# Substitutions in a minibinder against an isochorismatase-like protein

The target is an isochorismatase-like domain-containing protein from Gammaproteobacteria, possibly a single domain of it. Its site consists mostly of loops, with a few helix and strand residues, and mixes charged, polar and nonpolar groups.

Target sequence: MMAVPRVVMVIDMQNGVFATPRFDREGRVARINQLMAGAEQVIIIQHTEPGGLEEDSPGFAFLPELNVPQNALRVTKTACDAFYRTPLEALLRERHIDAFVVCGCASDYCVDTTIKQAASRGFQLTIARDAHTTADRSAATAPVLIDHYNAVWSTLTVPDNPLRVVATDDILRAWQAN

Starting binder, 76 residues: PSDEEERELYEELLREIRAAREGFDAEAFGRRFRLITPEEFQMEERVLNRILRELRDPELRKIAAKVRFYLRAQFN

Folding the sequences together gives this model.
Amino acid sequence: MMAVPRVVMVIDMQNGVFATPRFDREGRVARINQLMAGAEQVIIIQHTEPGGLEEDSPGFAFLPELNVPQNALRVTKTACDAFYRTPLEALLRERHIDAFVVCGCASDYCVDTTIKQAASRGFQLTIARDAHTTADRSAATAPVLIDHYNAVWSTLTVPDNPLRVVATDDILRAWQAN
Amino acid sequence: PSDEEERELYEELLREIRAAREGFDAEAFGRRFRLITPEEFQMEERVLNRILRELRDPELRKIAAKVRFYLRAQFN
Repeated sequence: MMAVPRVVMVIDMQNGVFATPRFDREGRVARINQLMAGAEQVIIIQHTEPGGLEEDSPGFAFLPELNVPQNALRVTKTACDAFYRTPLEALLRERHIDAFVVCGCASDYCVDTTIKQAASRGFQLTIARDAHTTADRSAATAPVLIDHYNAVWSTLTVPDNPLRVVATDDILRAWQAN
Repeated sequence: PSDEEERELYEELLREIRAAREGFDAEAFGRRFRLITPEEFQMEERVLNRILRELRDPELRKIAAKVRFYLRAQFN
């Protein structure tokens, strides 16, 4: 396996977000904890909005089983796109972070939007295929959506910067080999 | 959706919001909005936005915002 950067972005793993049931919460959190423990740098994204995700509310807080390292860089966002009106790009550029692993919630909204925005901005992305999740939608179940978006990302046309969609275990193995 | 349908939804949601003053039941609102279609979402959100514009009680406004959050969560 090619070298995988030891930087991971964790999107919206928050109490208020998981008030809606998400597919395989236990497994996704376990794999995200493994990624955070193995990473040299964690970028943790939190969404804020009125009603359930106010910054001073229990909903905004990380899931209780999430083990966020003390050195994690925190970014608060108000849109699905984590770059939208946030310091995220400047923070990444200042730290010379050109590549990172992506995981979190929700596969078809914040995860997808942020992936596509990052790719277009030139960041080299590895998506942990089994470390993102979503809810059932009226048109499709969560497992179908997860599989579909993994396929979309693995085939997305980004000339000279194709995305990689890789199992968490393979990412962890690659990090140990480096 | 007709004006009458929206008026009936307005009264229904307002009753539910007022009842939630005695205790907000997140699971009940999650079930209320589960698998909502985009068309149903648009009507529910329009009505909730109207309720939020018209309510003056700060406690009821916080509850209405919570209800809208659970509606929006069906799509995020």

All structures and binding changes here are computed by a model, not measured. Each design makes one substitution in the incumbent, the best binder so far.

## 1. F69N

True or false: F69N strengthens binding to the target.

Prediction: False; binding gets weaker. Binder Phe69, in helix 4, rests against target Gly16, Glu49, Gly51, Gly52 and Leu53. With asparagine, the binder cannot be placed reliably. Glycines expose backbone that a flat ring can cover, and a small polar amide probably cannot do the same. Phe69 stays.

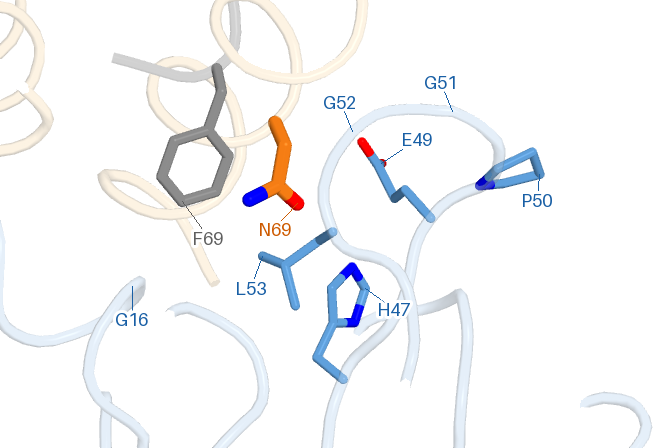
F69N near target Gly16, Glu49, Gly51, Gly52 and Leu53, with the old side chain gray, the new one orange and target residues blue. Only one of the repeated predictions is pictured each time, with dashes for its possible hydrogen bonds; the text counts only contacts that most of the models share.

## 2. L35G

What is your best estimate: does L35G strengthen, weaken or preserve binding?

Prediction: Preserves it, by this estimate. Binder Leu35, in a loop, lies against target Asp136 and Arg137, while glycine makes no lasting contact. That packing apparently contributes little. The incumbent stands.

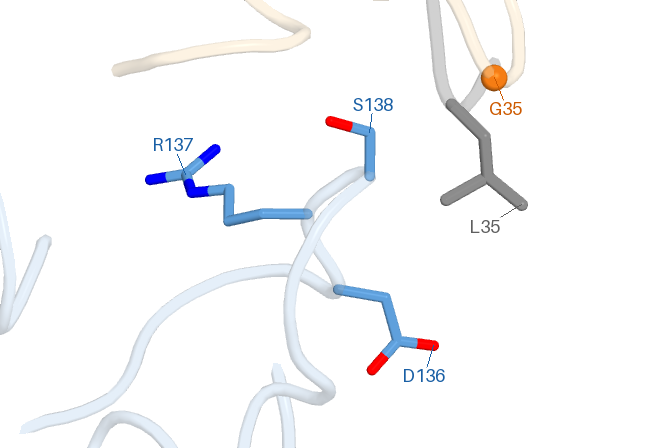
L35G beside target Asp136, Arg137 and Ser138.

## 3. F69H

In what direction, if any, would F69H move binding?

Prediction: Downward. Histidine replaces the ring covering the target's glycine-rich patch, and no dependable bound structure emerges. Aromaticity alone seems insufficient when the ring is smaller and more polar. The binder keeps Phe69.

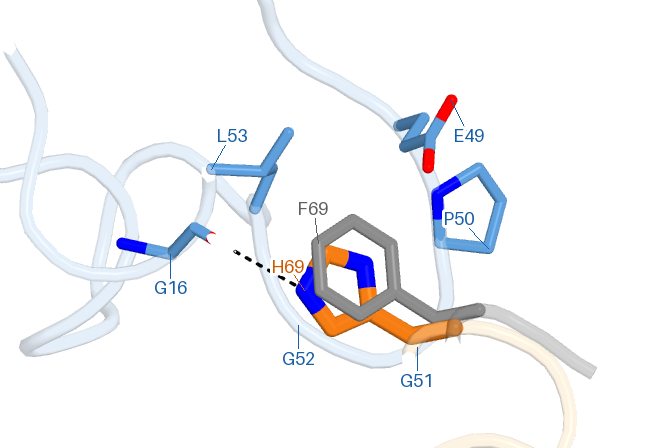
F69H near target Gly16 and Glu49 through Leu53.

## 4. Q74E

Is the binder worse than the incumbent after Q74E?

Prediction: No, it binds about the same. At this helix 4 position, both residues share a backbone hydrogen bond with target Arg137. Glutamate adds a hydrogen bond to target Thr20, but binder Arg72 loses its salt bridge to target Glu49. Gain and loss may cancel, and Gln74 stays.

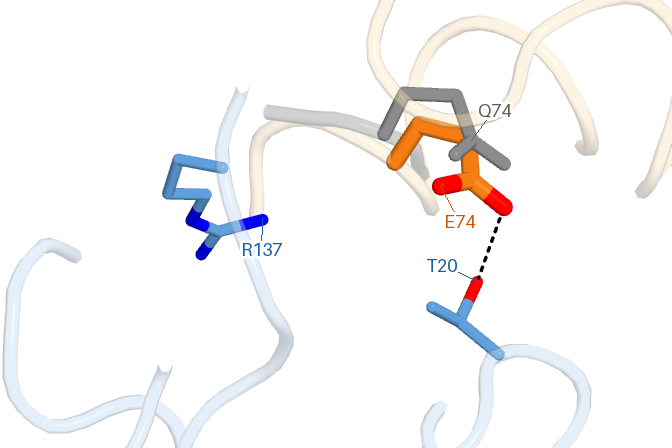
Q74E with target Thr20 and Arg137.

## 5. A73V

True or false: A73V strengthens binding to the target.

Prediction: True, binding improves. Binder Ala73, in helix 4, only grazes target Thr20, Arg22 and Arg137. Valine packs against target Val17 and Thr20, its extra methyl groups plausibly filling space that alanine leaves open. This design becomes the incumbent.

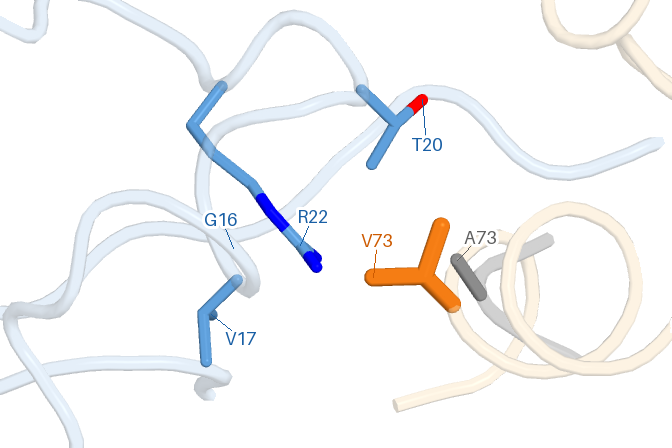
A73V among target Gly16, Val17, Thr20 and Arg22.

## 6. L35G

With binder Val73 in place, would you estimate that L35G strengthens, weakens or preserves binding?

Prediction: Preserves it. Glycine again gives up the packing against target Asp136 and Arg137 at no evident cost. Leu35 remains in the incumbent.

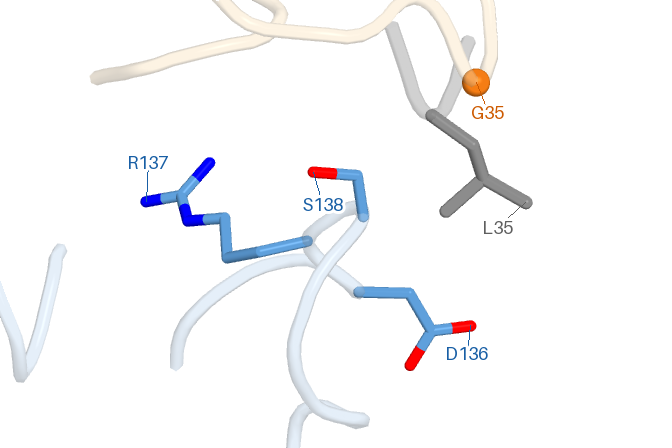
L35G near target Asp136, Arg137 and Ser138.

## 7. V73R

In what direction, if any, would V73R move binding?

Prediction: No direction; it stays about level. Arginine trades valine's packing for a backbone hydrogen bond with target Thr20 and a salt bridge to target Glu49, while binder Asn76 gains contact with target Tyr109. The new positive charge also sits near target Arg22, which may offset the gains. Val73 stays.

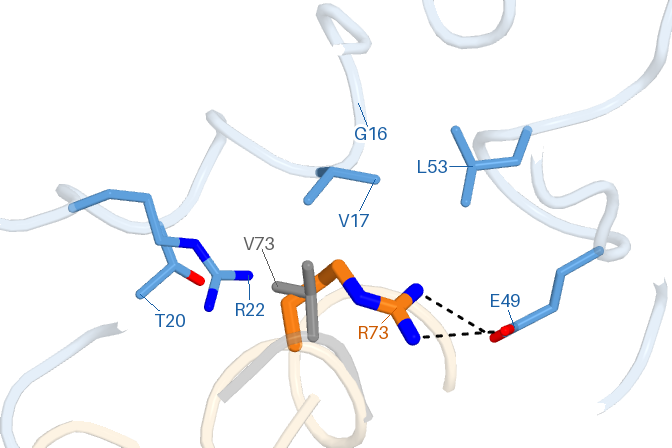
V73R with target Val17, Thr20, Arg22 and Glu49.

## 8. N76D

Is the binder worse than the incumbent after N76D?

Prediction: Yes, it binds worse. Asn76, the binder's last residue, has a backbone hydrogen bond with target Arg22. Aspartate loses it and approaches target Glu49, where the negative charges likely repel. Binder Val73 also loses its packing against target Thr20, and binder Phe75 its backbone hydrogen bond with target Tyr109. The substitution is dropped.

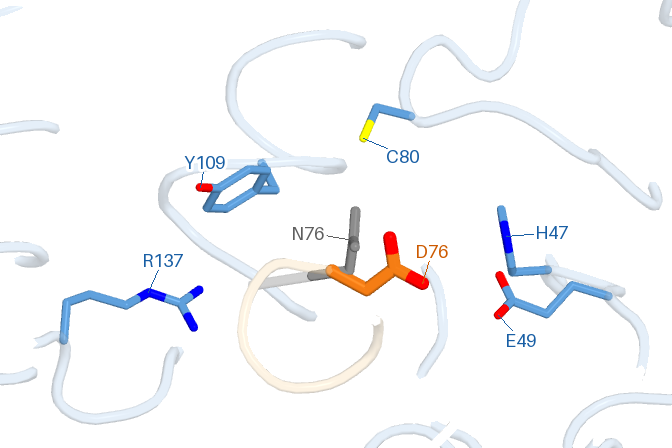
N76D near target His47, Glu49, Tyr109 and Arg137.

## 9. V73S

True or false: V73S strengthens binding to the target.

Prediction: False; binding weakens. Serine forms a hydrogen bond to target Thr20 but forfeits the packing against it and Val17. An exposed hydroxyl already bonds well to water, so the exchange probably recovers too little. The binder keeps Val73.

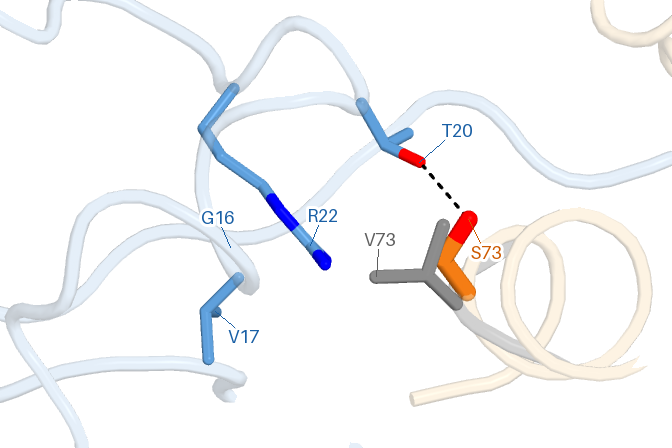
V73S among target Gly16, Val17, Thr20 and Arg22.

## 10. F75E

What is your best estimate: does F75E strengthen, weaken or preserve binding?

Prediction: Weakens it greatly, by this estimate. Phe75, in the binder's terminal loop, meets target Tyr109 through packing and a backbone hydrogen bond. Glutamate leaves the bound arrangement uncertain. A carboxylate is presumably a poor replacement for a ring against tyrosine. Phe75 stays.

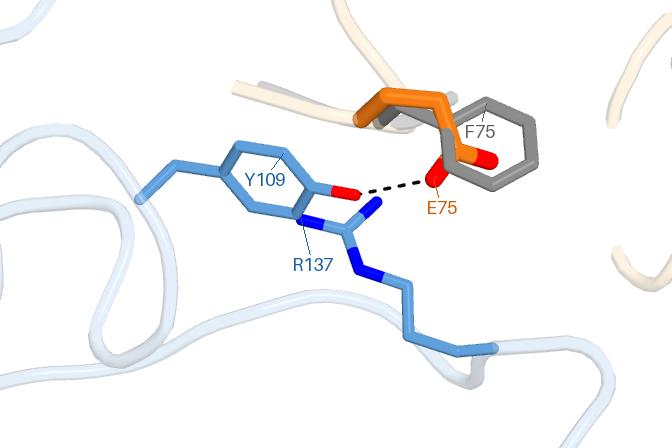
F75E beside target Tyr109 and Arg137.

## 11. L35V

In what direction, if any, would L35V move binding?

Prediction: Downward. Leucine's packing gives way to glancing contact with target Asp136, Arg137 and Ser138, and target Thr20 now packs against binder Gln74 instead of Val73. Since glycine is tolerated, lost packing at position 35 is an unlikely cause; valine's branching near the backbone may disturb the loop. The incumbent stands.

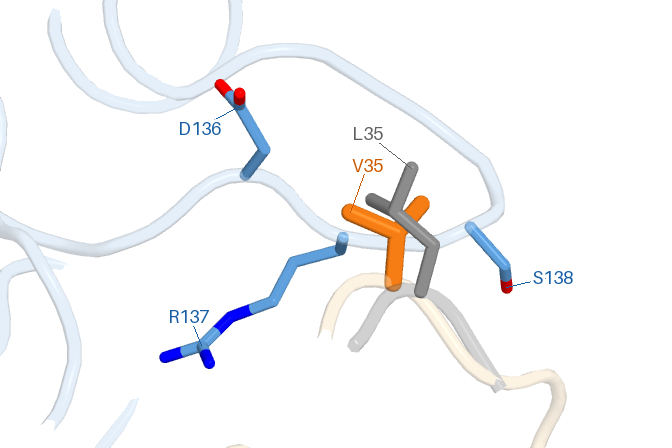
L35V with target Asp136, Arg137 and Ser138.

## 12. I36L

Is the binder worse than the incumbent after I36L?

Prediction: No, it binds about the same. Binder Ile36, in a loop, just brushes target Ser138. Leucine gains a backbone hydrogen bond there, apparently of little net value, and is not carried forward.

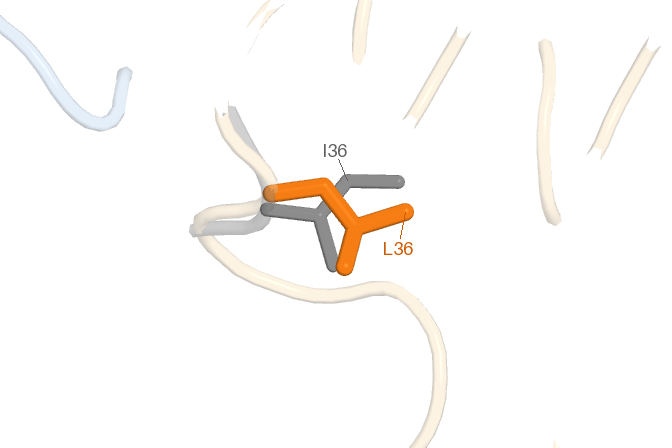
I36L, with no target residue near enough to draw.

## 13. L35W

True or false: L35W strengthens binding to the target.

Prediction: False; binding gets weaker. Tryptophan lies against target Asp136 and Arg137 as leucine does, so the contacts do not explain the decline. Its bulk may be awkward for the binder's loop. Leu35 stays.

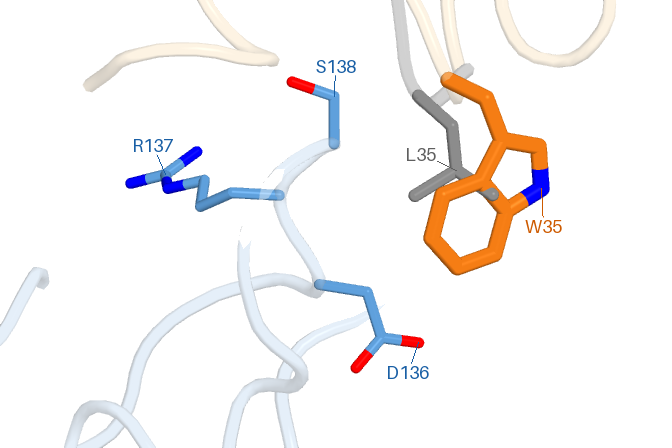
L35W beside target Asp136, Arg137 and Ser138.

## 14. F75P

Would you estimate that F75P strengthens, weakens or preserves binding?

Prediction: Weakens it sharply. No reliable complex is obtained. Proline removes the aromatic ring that meets target Tyr109, restricts the backbone and lacks an amide hydrogen, any of which could unsettle the binder's tail. The incumbent stands.

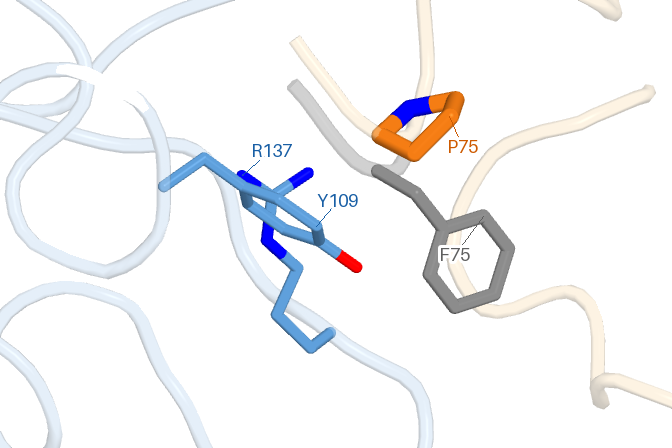
F75P near target Tyr109 and Arg137.

## 15. F75K

In what direction, if any, would F75K move binding?

Prediction: Downward. Lysine still packs against target Tyr109 but loses the backbone hydrogen bond, and binder Val73 loses its packing against target Thr20. Lysine's hydrocarbon stretch may partly replace the ring, which would explain a smaller loss than with glutamate or proline. Phe75 stays.

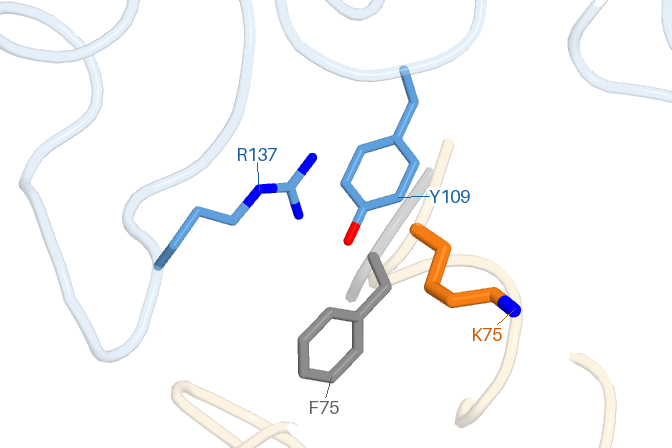
F75K with target Tyr109 and Arg137.

## 16. N76I

Is the binder worse than the incumbent after N76I?

Prediction: No, it binds far better. In place of asparagine's backbone hydrogen bond with target Arg22, isoleucine packs against target His47 and Cys110 and forms backbone-to-backbone hydrogen bonds with Ala106 and Cys110. The nonpolar side chain likely seats the binder's terminus where its backbone can pair, outweighing the loss of binder Phe75's hydrogen bond with target Tyr109. This design becomes the incumbent.

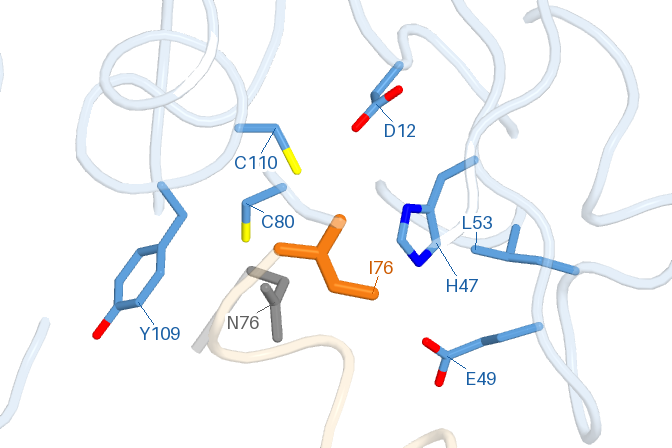
N76I among target His47, Glu49, Tyr109 and Cys110.

## 17. G30I

True or false: G30I strengthens binding to the target.

Prediction: True, binding improves. Binder Gly30, in helix 2, has no stable target contact, whereas isoleucine reaches target Ala19. The added nonpolar contact probably helps, and replacing glycine may also steady the helix. The substitution is kept.

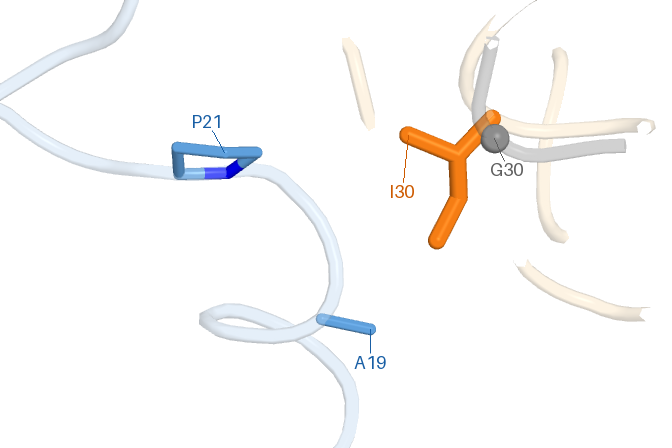
G30I beside target Ala19 and Pro21.

## What the predictions favor

The best design carries G30I/A73V/N76I. It has a confidently modelled interface and is predicted to bind far better than the start.

Final sequence: PSDEEERELYEELLREIRAAREGFDAEAFIRRFRLITPEEFQMEERVLNRILRELRDPELRKIAAKVRFYLRVQFI

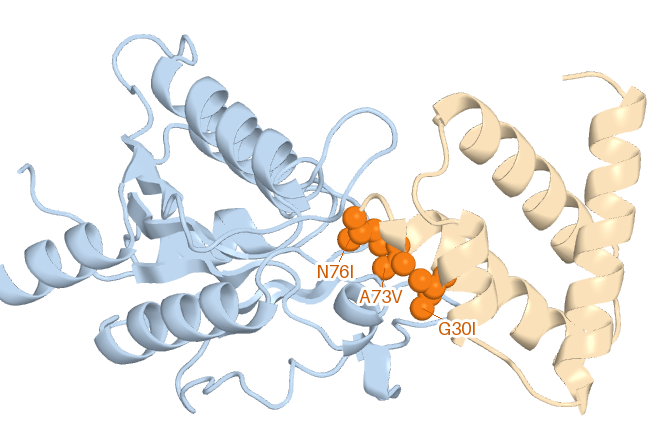
The final complex, target pale blue and binder pale orange, with the G30I/A73V/N76I side chains as orange spheres.

The predictions favor an interface carried by the binder's helix 4 and tail: phenylalanine at 69 over the target's glycine-rich patch, phenylalanine at 75 against target Tyr109, and isoleucine at 76 against target His47 and Cys110. Binder position 73 favors valine near target Val17, though arginine does about as well through polar contacts. Isoleucine at 30 extends the interface to target Ala19. Salt bridges from binder Arg34 and Arg72 to target Asp136 and Glu49, respectively, are present but not tested directly.

The predictions argue against smaller polar residues at binder position 69, alanine or serine at 73, charge or proline at 75, and aspartate at 76. Position 35 accepts leucine or glycine, but valine and tryptophan there are expected to weaken binding.